# Mutating a minibinder against a family 98 glycosyl hydrolase module

The binder covers a surface of strands and adjoining loops, rich in aromatic and aliphatic side chains, that draws on both ends of the target sequence and a stretch in between. The target is a Caldicellulosiruptor protein containing a putative carbohydrate-binding module of glycosyl hydrolase family 98, and the sequence may represent a single domain.

Target: MIREGSYYEFGFNSTDAVVNGKKFYKNIWWYDRAYKDRKFRLIYKLHGKYAKFQFKYGVLDSSGKGVRGAVRIYGDNELLGEYTCELYDDPKSATLNISGVNYLTVEFESLVDNGEKIYMSICDPLLIP

Starting binder, 78 residues: MTKEEIKKLAKELAEELRKRGLFVQYESNPEKPMAFIGVQDDNPEKAIAIKIYLDENGKLKIKISKRPLKVPPKGEEE

A model of the two together, with the target as the first chain:
């Protein structure tokens, strides 16, 4: 089903980024209605200066029932990691080798098609030289 | 102002920022009068997002947000 008349929303450092009761102040968040093929990407230019990317992720408690989503991390168009989470999962942690990566892409996607509100977040993102 | 005009304005802004040496990500919503411009110099910690859109009254709005990606301050990490 193709959604019309809506658009995604995103923001940064929301005070409402809560993953299964755990609050995070430094965050990247994305919102959409949970339809098939709904996704959003952010790109950072790293100049190859970093070796590792560490972060936590989750579906925010502000989401509607039954939502599930994916976080994908790309380095220079290569998929480096793919992570799934659903509402009320504990926040999960990941560390990725990004040595030599010039462009880091963070992608969020809804994995359900139920029309509920989906909020996802990357929390405490850290670039390590 | 139309959806097409908003996108033309946003593309022109994105191009101007690129001419000044910035890294720019341009995206638009195919169904709404809205565009997103991610802007960065050489420091990913200072990356920003510019959202350009028409509100429900057809008025042009611009929202600027900082995009966090923590980078240790110079001299604090190796």
């Amino acid at each position: 089903m193709i959604r019309e008349g809506s658009y995604y929303e995103f923001g940064f450092n929301s005070t409402d980024a809560v993953v299964n009761g755990k609050k995070f102040y430094k965050n990247i968040w994305w919102y959409d209605r949970a339809y098939k093929d709904r996704k959003f990407r952010l790109i950072y230019k790293l100049h190859g200066k970093y070796a590792k990317f560490q972060f936590k992720y989750g579906v925010l408690d502000s989401s509607g029932k039954g939502v599930r989503g994916a976080v994908r991390i790309y380095g220079d168009n290569e998929l480096l990691g793919e992570y799934t989470c659903e509402l009320y999962d504990d926040p999960k942690s990941a560390t990725l080798n990004i040595s030599g990566v010039n462009y880091l892409t963070v992608e969020f996607e809804s994995l359900v098609d139920n029309g509920e509100k989906i909020y996802m977040s990357i929390c405490d993102p850290l670039l390590i030289p | 102002m139309t959806k097409e005009e908003i996108k033309k304005l946003a593309k022109e802004l994105a191009e101007e920022l690129r001419k000044r040496g910035l890294f720019v990500q341009y995206e638009s919503n195919p169904e709404k009068p809205m565009a997103f411009i991610g802007v960065q110099d050489d420091n990913p910690e200072k990356a920003i997002a510019i959202k350009i859109y028409l509100d429900e009254n057809g008025k042009l709005k611009i929202k600027i947000s900082k995009r966090p990606l923590k980078v240790p301050p110079k001299g604090e990490e190796e």

All structures are predicted, and each effect comes from comparing computed interfaces rather than from measurement. Every candidate mutates the binder and is compared with the reference, the best design so far, beginning with the starting binder.

## 1. p.Ala49Pro

Relative to the reference, p.Ala49Pro is predicted to bind worse. Ala49, in the binder's third strand, rests against target Phe12, whereas the variant cannot be placed with confidence. Proline lacks an amide hydrogen and restricts the backbone, so it may distort this strand.

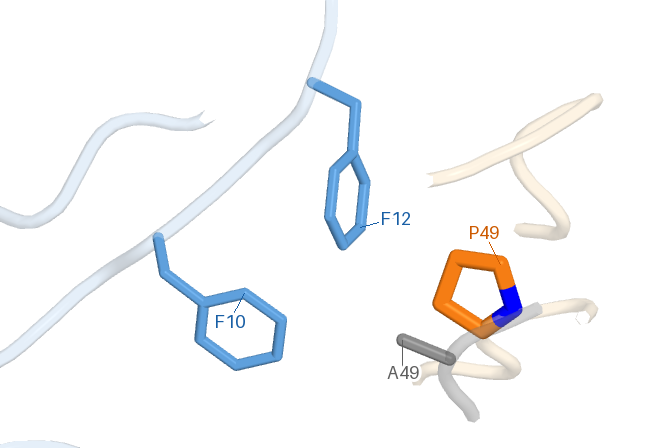
p.Ala49Pro near target Phe10 and Phe12, with the old side chain gray, the new one orange and target residues blue. Only one of the repeated predictions is pictured each time, with dashes for its possible hydrogen bonds; a bond that most other predictions lack is treated as absent in the text.

## 2. p.Glu31Gln

p.Glu31Gln has essentially no effect on predicted binding. This binder loop position shifts from target Glu4 to Gly5 and Ser6, and binder Lys66 gains a backbone hydrogen bond to target Asn13. The negative charge appears dispensable, but the reference is unchanged.

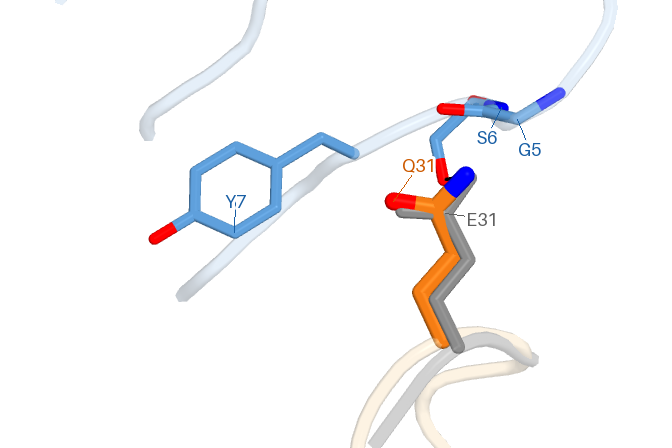
p.Glu31Gln near target Gly5, Ser6 and Tyr7, with the old binder laid onto the new pose.

## 3. p.Gln40Glu

With p.Gln40Glu, computed affinity decreases relative to the reference. Gln40, in the binder's second strand, lies against target Lys45 and hydrogen-bonds to its backbone. The variant has no reliable placement. Glutamate cannot donate a hydrogen bond as glutamine does, which may outweigh any attraction to the lysine.

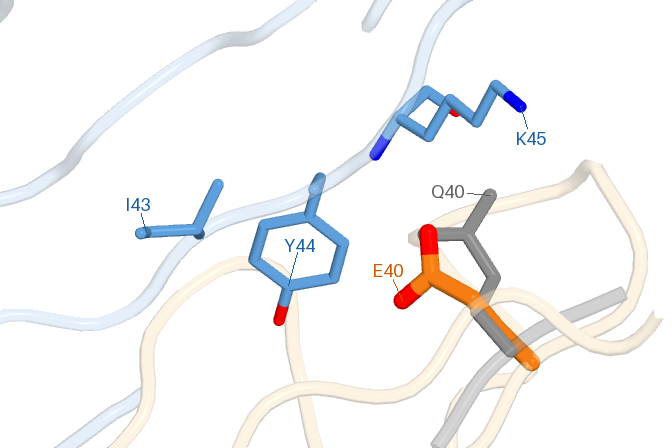
p.Gln40Glu on the earlier design's pose, near target Ile43, Tyr44 and Lys45.

## 4. p.Glu77Gln

p.Glu77Gln seems to leave predicted affinity intact. Glu77, in the binder's tail, has no persistent target contact, and glutamine only grazes target Pro129. Binder Pro68 loses its backbone hydrogen bond to target Tyr44 at no evident cost. The mutation is not kept.

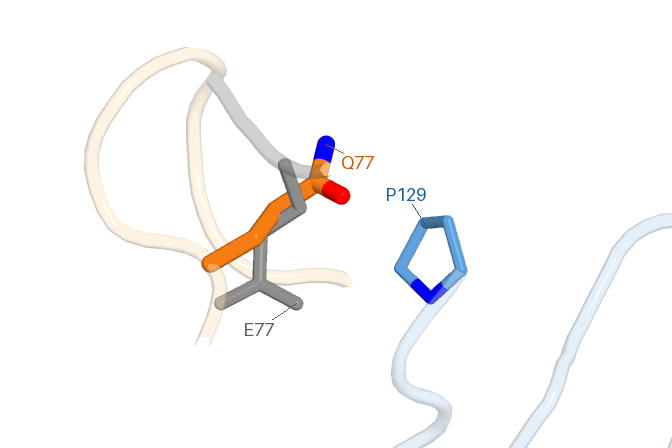
p.Glu77Gln near target Pro129, with the old binder laid onto the new pose.

## 5. p.Lys32His and p.Phe36Pro

With p.Lys32His and p.Phe36Pro, modelled affinity falls. In the reference, loop residue Lys32 touches target Tyr7, and second-strand Phe36 lies against target Phe10 and Leu42. The variant's position on the target is uncertain. Replacing an aromatic strand residue with proline is a plausible cause, but neither mutation is tested alone.

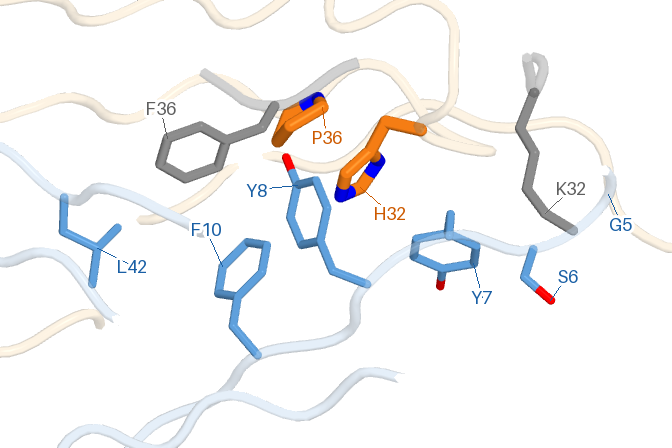
p.Lys32His and p.Phe36Pro on the earlier design's pose, near target Tyr7, Phe10 and Leu42.

## 6. p.Arg67Trp

For predicted binding, p.Arg67Trp is inconsequential. Binder loop residue Arg67 leans on target Phe12 and Tyr44 and hydrogen-bonds to the backbone of target Ile43. Tryptophan keeps the aromatic contacts without that bond. Other contacts come and go, including a new hydrogen bond from binder Glu45 to target Tyr50, and may balance the loss. Arginine stays.

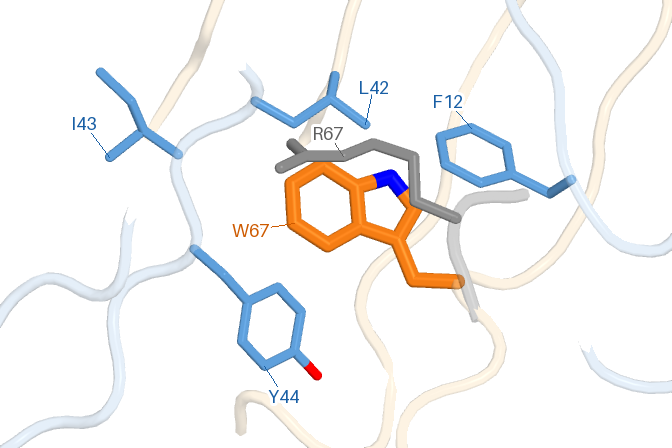
p.Arg67Trp near target Phe12, Leu42, Ile43 and Tyr44.

## 7. p.Gln25Gly

Relative to the reference, p.Gln25Gly is expected to bind worse. Gln25, in the binder's first strand, hydrogen-bonds to the backbone of target Arg41 and Ile43 and also rests against Ile43. The variant yields no dependable complex. Glycine removes the side-chain amide and may also loosen the strand.

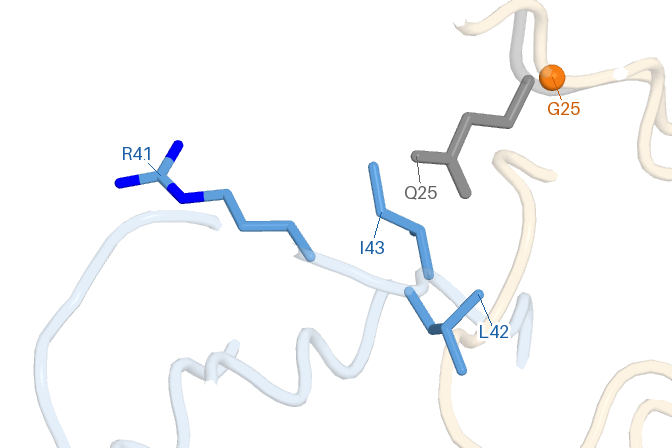
p.Gln25Gly on the earlier design's pose, near target Arg41, Leu42 and Ile43.

## 8. p.Asp42Phe

p.Asp42Phe weakens predicted binding. Binder loop residue Asp42 touches target His47, and with phenylalanine the binding arrangement is uncertain. A small acidic side chain may suit this histidine- and lysine-bearing part of the target better than a bulky ring.

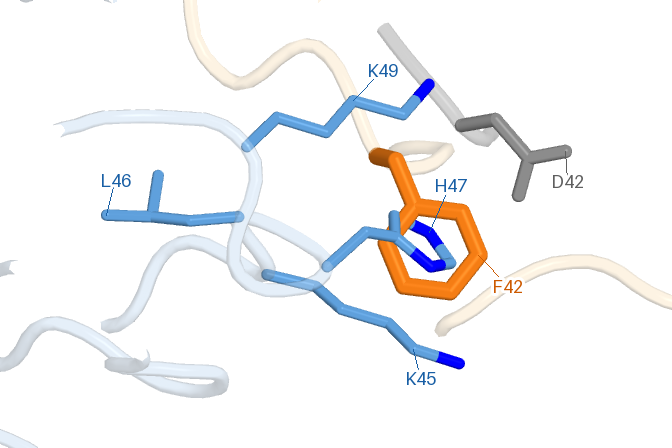
p.Asp42Phe on the earlier design's pose, near target Lys45, Leu46, His47 and Lys49.

## 9. p.Lys70Ser

With p.Lys70Ser, computed affinity increases, and this candidate becomes the reference. Both lysine and serine at this binder loop position pair backbone to backbone with target Pro125 and Leu127. Elsewhere, binder Pro68 loses its hydrogen bond to target Tyr44. These contacts do not explain the gain.

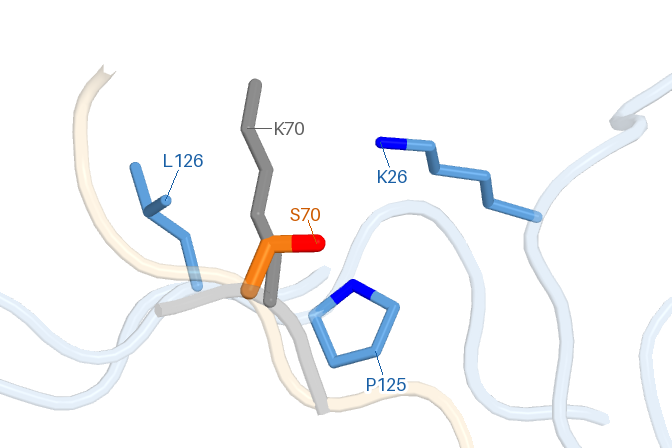
p.Lys70Ser near target Lys26, Pro125 and Leu126.

## 10. p.Arg67Leu

p.Arg67Leu seems to diminish predicted affinity. Like tryptophan, leucine keeps contact with target Phe12 and Tyr44 but cannot make the hydrogen bond to Ile43. Despite some new contacts elsewhere, binder Gln25, Phe36 and Ala47 lose their packing against target Ile43, Leu42 and Tyr44, respectively. Since tryptophan is tolerated in the starting binder, the position may need a long or broad side chain more than that bond.

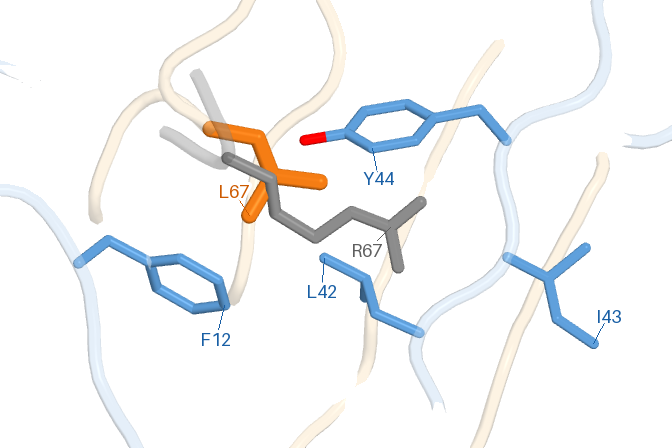
p.Arg67Leu near target Phe12, Leu42, Ile43 and Tyr44.

## 11. p.Pro68Phe

With p.Pro68Phe, modelled affinity falls. Binder loop residue Pro68 sits against target Phe12 and Ile28, while phenylalanine only brushes target Asn13 and Tyr44. The salt bridge from binder Lys51 to target Glu9 also disappears. The ring may be too large to settle where proline does.

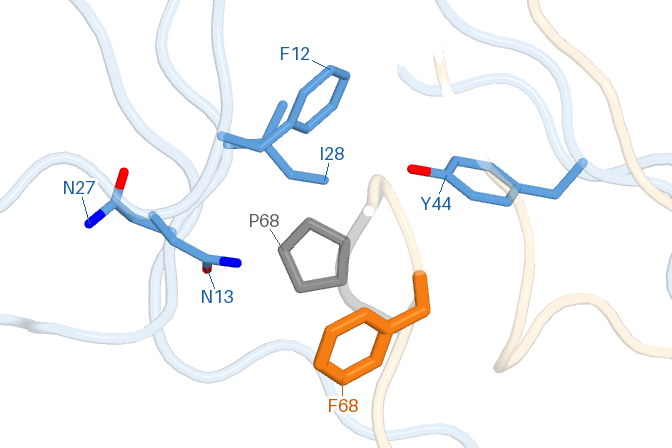
p.Pro68Phe near target Phe12, Asn13, Ile28 and Tyr44.

## 12. p.Asn29His and p.Pro68Gly

Together, p.Asn29His and p.Pro68Gly are beneficial for predicted binding, and both enter the reference. Binder loop residue Asn29 touches target Tyr7 and hydrogen-bonds to the backbone of Tyr7 and Tyr8; histidine instead rests against Tyr8. Gly68 gives up proline's contacts with target Phe12 and Ile28, and binder Leu69 leaves target Phe53.

The mostly lost contacts do not account for the improvement. Ring contact at position 29 or a more flexible loop at 68 could contribute, but their effects cannot be separated.

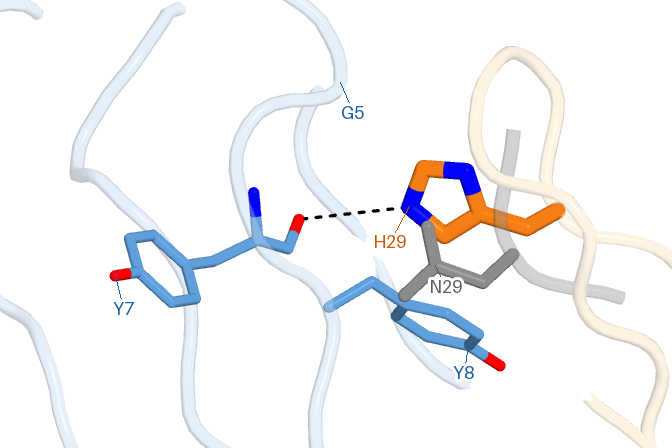
p.Asn29His near target Gly5, Tyr7 and Tyr8.

## 13. p.Ala47Tyr

Relative to the reference, p.Ala47Tyr is predicted to bind far worse. Binder loop residue Ala47 touches target Tyr44, and tyrosine reaches Phe12 and Leu42 as well. However, binder Phe23 and Arg67 lose contact with Tyr44. Arg67 also loses its hydrogen bond to target Ile43 and approaches the like charge of target Lys26. The added bulk appears to displace its neighbors.

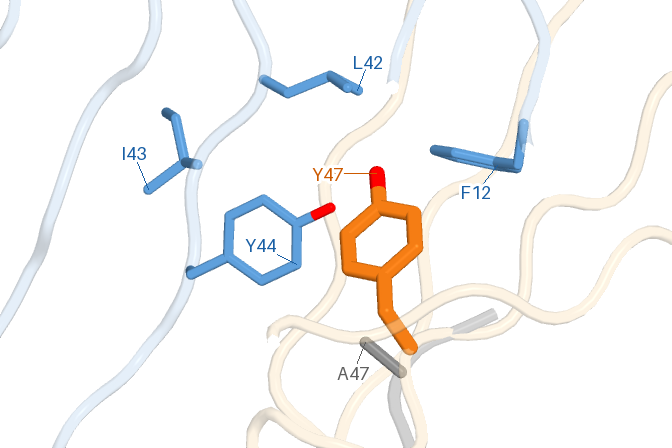
p.Ala47Tyr near target Phe12, Leu42, Ile43 and Tyr44.

## 14. p.Pro72Ala

p.Pro72Ala improves predicted binding and is carried forward. Pro72, in the binder's C-terminal loop, contacts target Leu126, Ile128 and Pro129. Alanine keeps Leu126 and Ile128 and adds a backbone hydrogen bond with target Leu127, plausibly through the amide hydrogen that proline lacks. Binder Val71 also gains contact with Leu127, and binder Pro30 with target Tyr8.

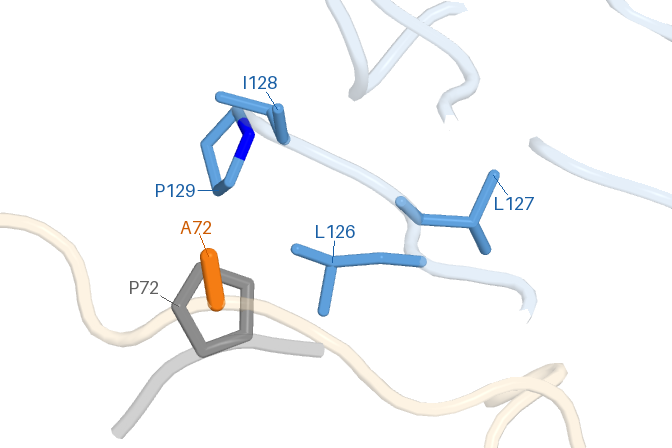
p.Pro72Ala near target Leu126, Leu127, Ile128 and Pro129.

## 15. p.Ala47Val and p.Ser65Val

With p.Ala47Val and p.Ser65Val, computed affinity decreases sharply. Binder Val47 still touches target Tyr44, and Val65, in the fourth strand, meets target Phe12 more fully than serine does. Yet binder Phe23 loses Tyr44 and binder Ala49 loses Phe12. The echo of p.Ala47Tyr suggests crowding at position 47, although Val65 may share responsibility.

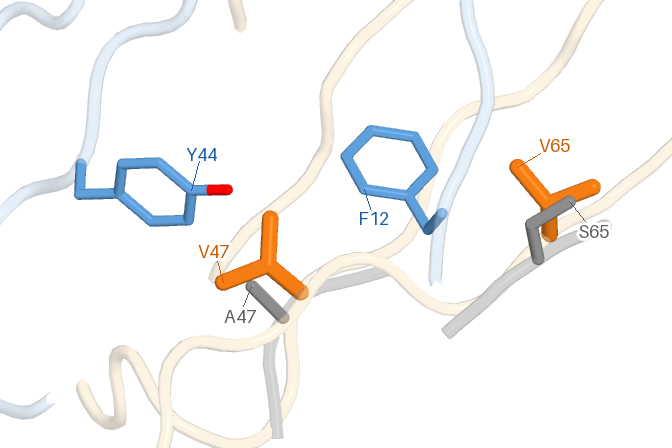
p.Ala47Val and p.Ser65Val near target Phe12 and Tyr44.

## 16. p.His29Ile and p.Arg67Trp

The combination of p.His29Ile and p.Arg67Trp seems to diminish predicted affinity greatly. Binder Ile29 retains target Tyr8 but not Tyr7. Binder Trp67 keeps target Phe12 and Tyr44 and adds Leu42, but lacks the hydrogen bond to Ile43. Binder Phe23 and Ala47 both lose Tyr44, and binder Gln40 shifts toward it from target Lys45.

Tryptophan's earlier neutrality casts suspicion on Ile29, but the reference has since changed, so neither mutation can be singled out.

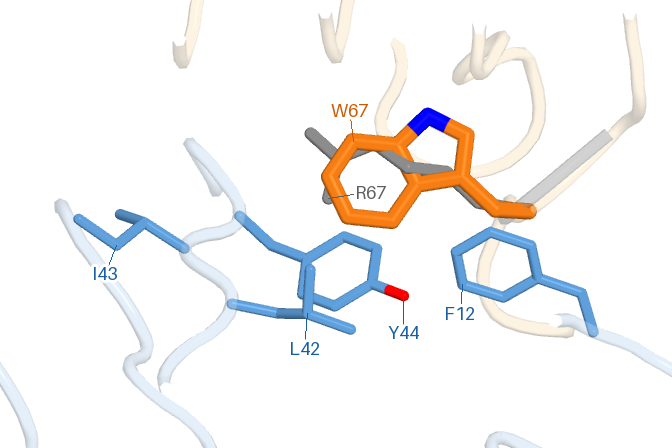
p.Arg67Trp near target Phe12, Leu42, Ile43 and Tyr44.

## 17. p.Lys51Met and p.Leu69Met

With p.Lys51Met and p.Leu69Met, modelled affinity falls. Lys51, in the binder's third strand, forms a salt bridge with target Glu9 and a hydrogen bond to the Phe10 backbone; methionine retains only nonpolar contact with Phe10. Binder loop residue Met69 keeps leucine's contacts with target Tyr44, Pro125 and Leu127 and adds Phe53. Losing lysine's polar interactions is the likelier cause, though it is not isolated.

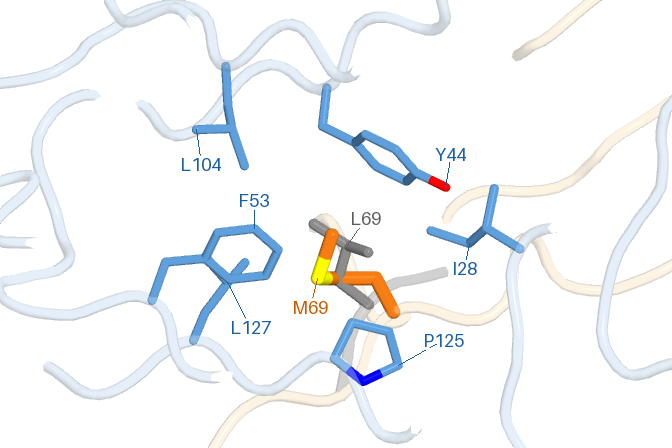
p.Leu69Met near target Tyr44, Phe53, Pro125 and Leu127.

## 18. p.Gln25His and p.Pro44Leu

Together, p.Gln25His and p.Pro44Leu are very harmful to predicted binding. Binder His25 touches target Leu42 and Ile43 but lacks glutamine's hydrogen bonds to the target backbone. Binder loop residue Leu44 keeps proline's contacts with target Leu46, Tyr50 and Leu127, while nearby binder Asp42 and Ala47 lose target His47 and Tyr44, respectively. As with p.Gln25Gly, the missing amide may matter, but a loop altered by the loss of proline could too.

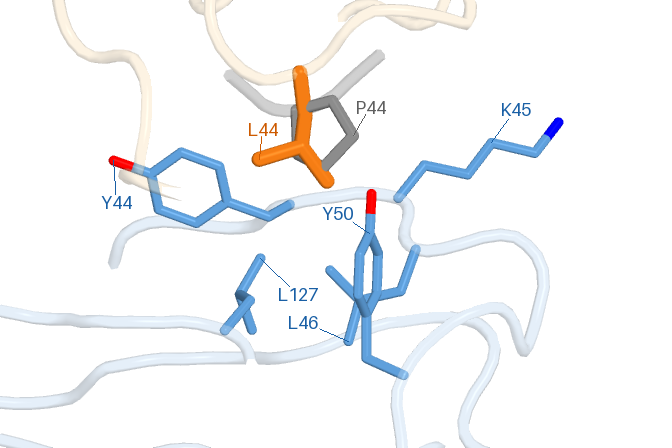
p.Pro44Leu near target Leu46, Tyr50 and Leu127.

## The resulting design

The best design is candidate 14, which carries p.Asn29His, p.Pro68Gly, p.Lys70Ser and p.Pro72Ala. It is predicted to bind far better than the starting binder, with a confidently modelled interface.

Final binder: MTKEEIKKLAKELAEELRKRGLFVQYESHPEKPMAFIGVQDDNPEKAIAIKIYLDENGKLKIKISKRGLSVAPKGEEE

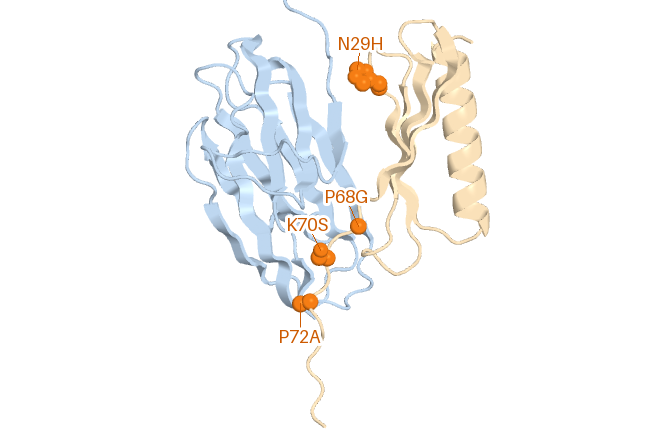
The final complex, with the target pale blue, the binder pale orange and side chains that differ from the start as orange spheres.

## What the predictions favor

The predictions favor close nonpolar contact around target Phe10, Phe12, Ile43, Tyr44 and Leu127. Binder Phe23 and Phe36 supply aromatic surface, and Pro44, Leu69 and Val71 gather around target Leu127, although none is tested alone. Small alanines suit binder positions 47 and 49, while position 67 favors a large side chain, with arginine the best supported.

Polar groups are favored where they meet specific partners: the amides of binder Gln25 and Gln40 at the target backbone, binder Asp42 beside target His47, and probably binder Lys51 at target Glu9. Along the target's C-terminal strand, the predictions favor backbone pairing, with serine at binder position 70 and alanine at 72. Binder His29, against target Tyr7 and Tyr8, and Gly68 are supported only as a pair, and the charges at binder positions 31 and 77 matter little.

The changes to avoid, according to the predictions, are proline in the binder's contacting strands, bulky rings at positions 42, 47 and 68, and loss of the glutamine amides. A larger side chain that gains contacts of its own can still lower predicted affinity, apparently by displacing its neighbors from target Tyr44.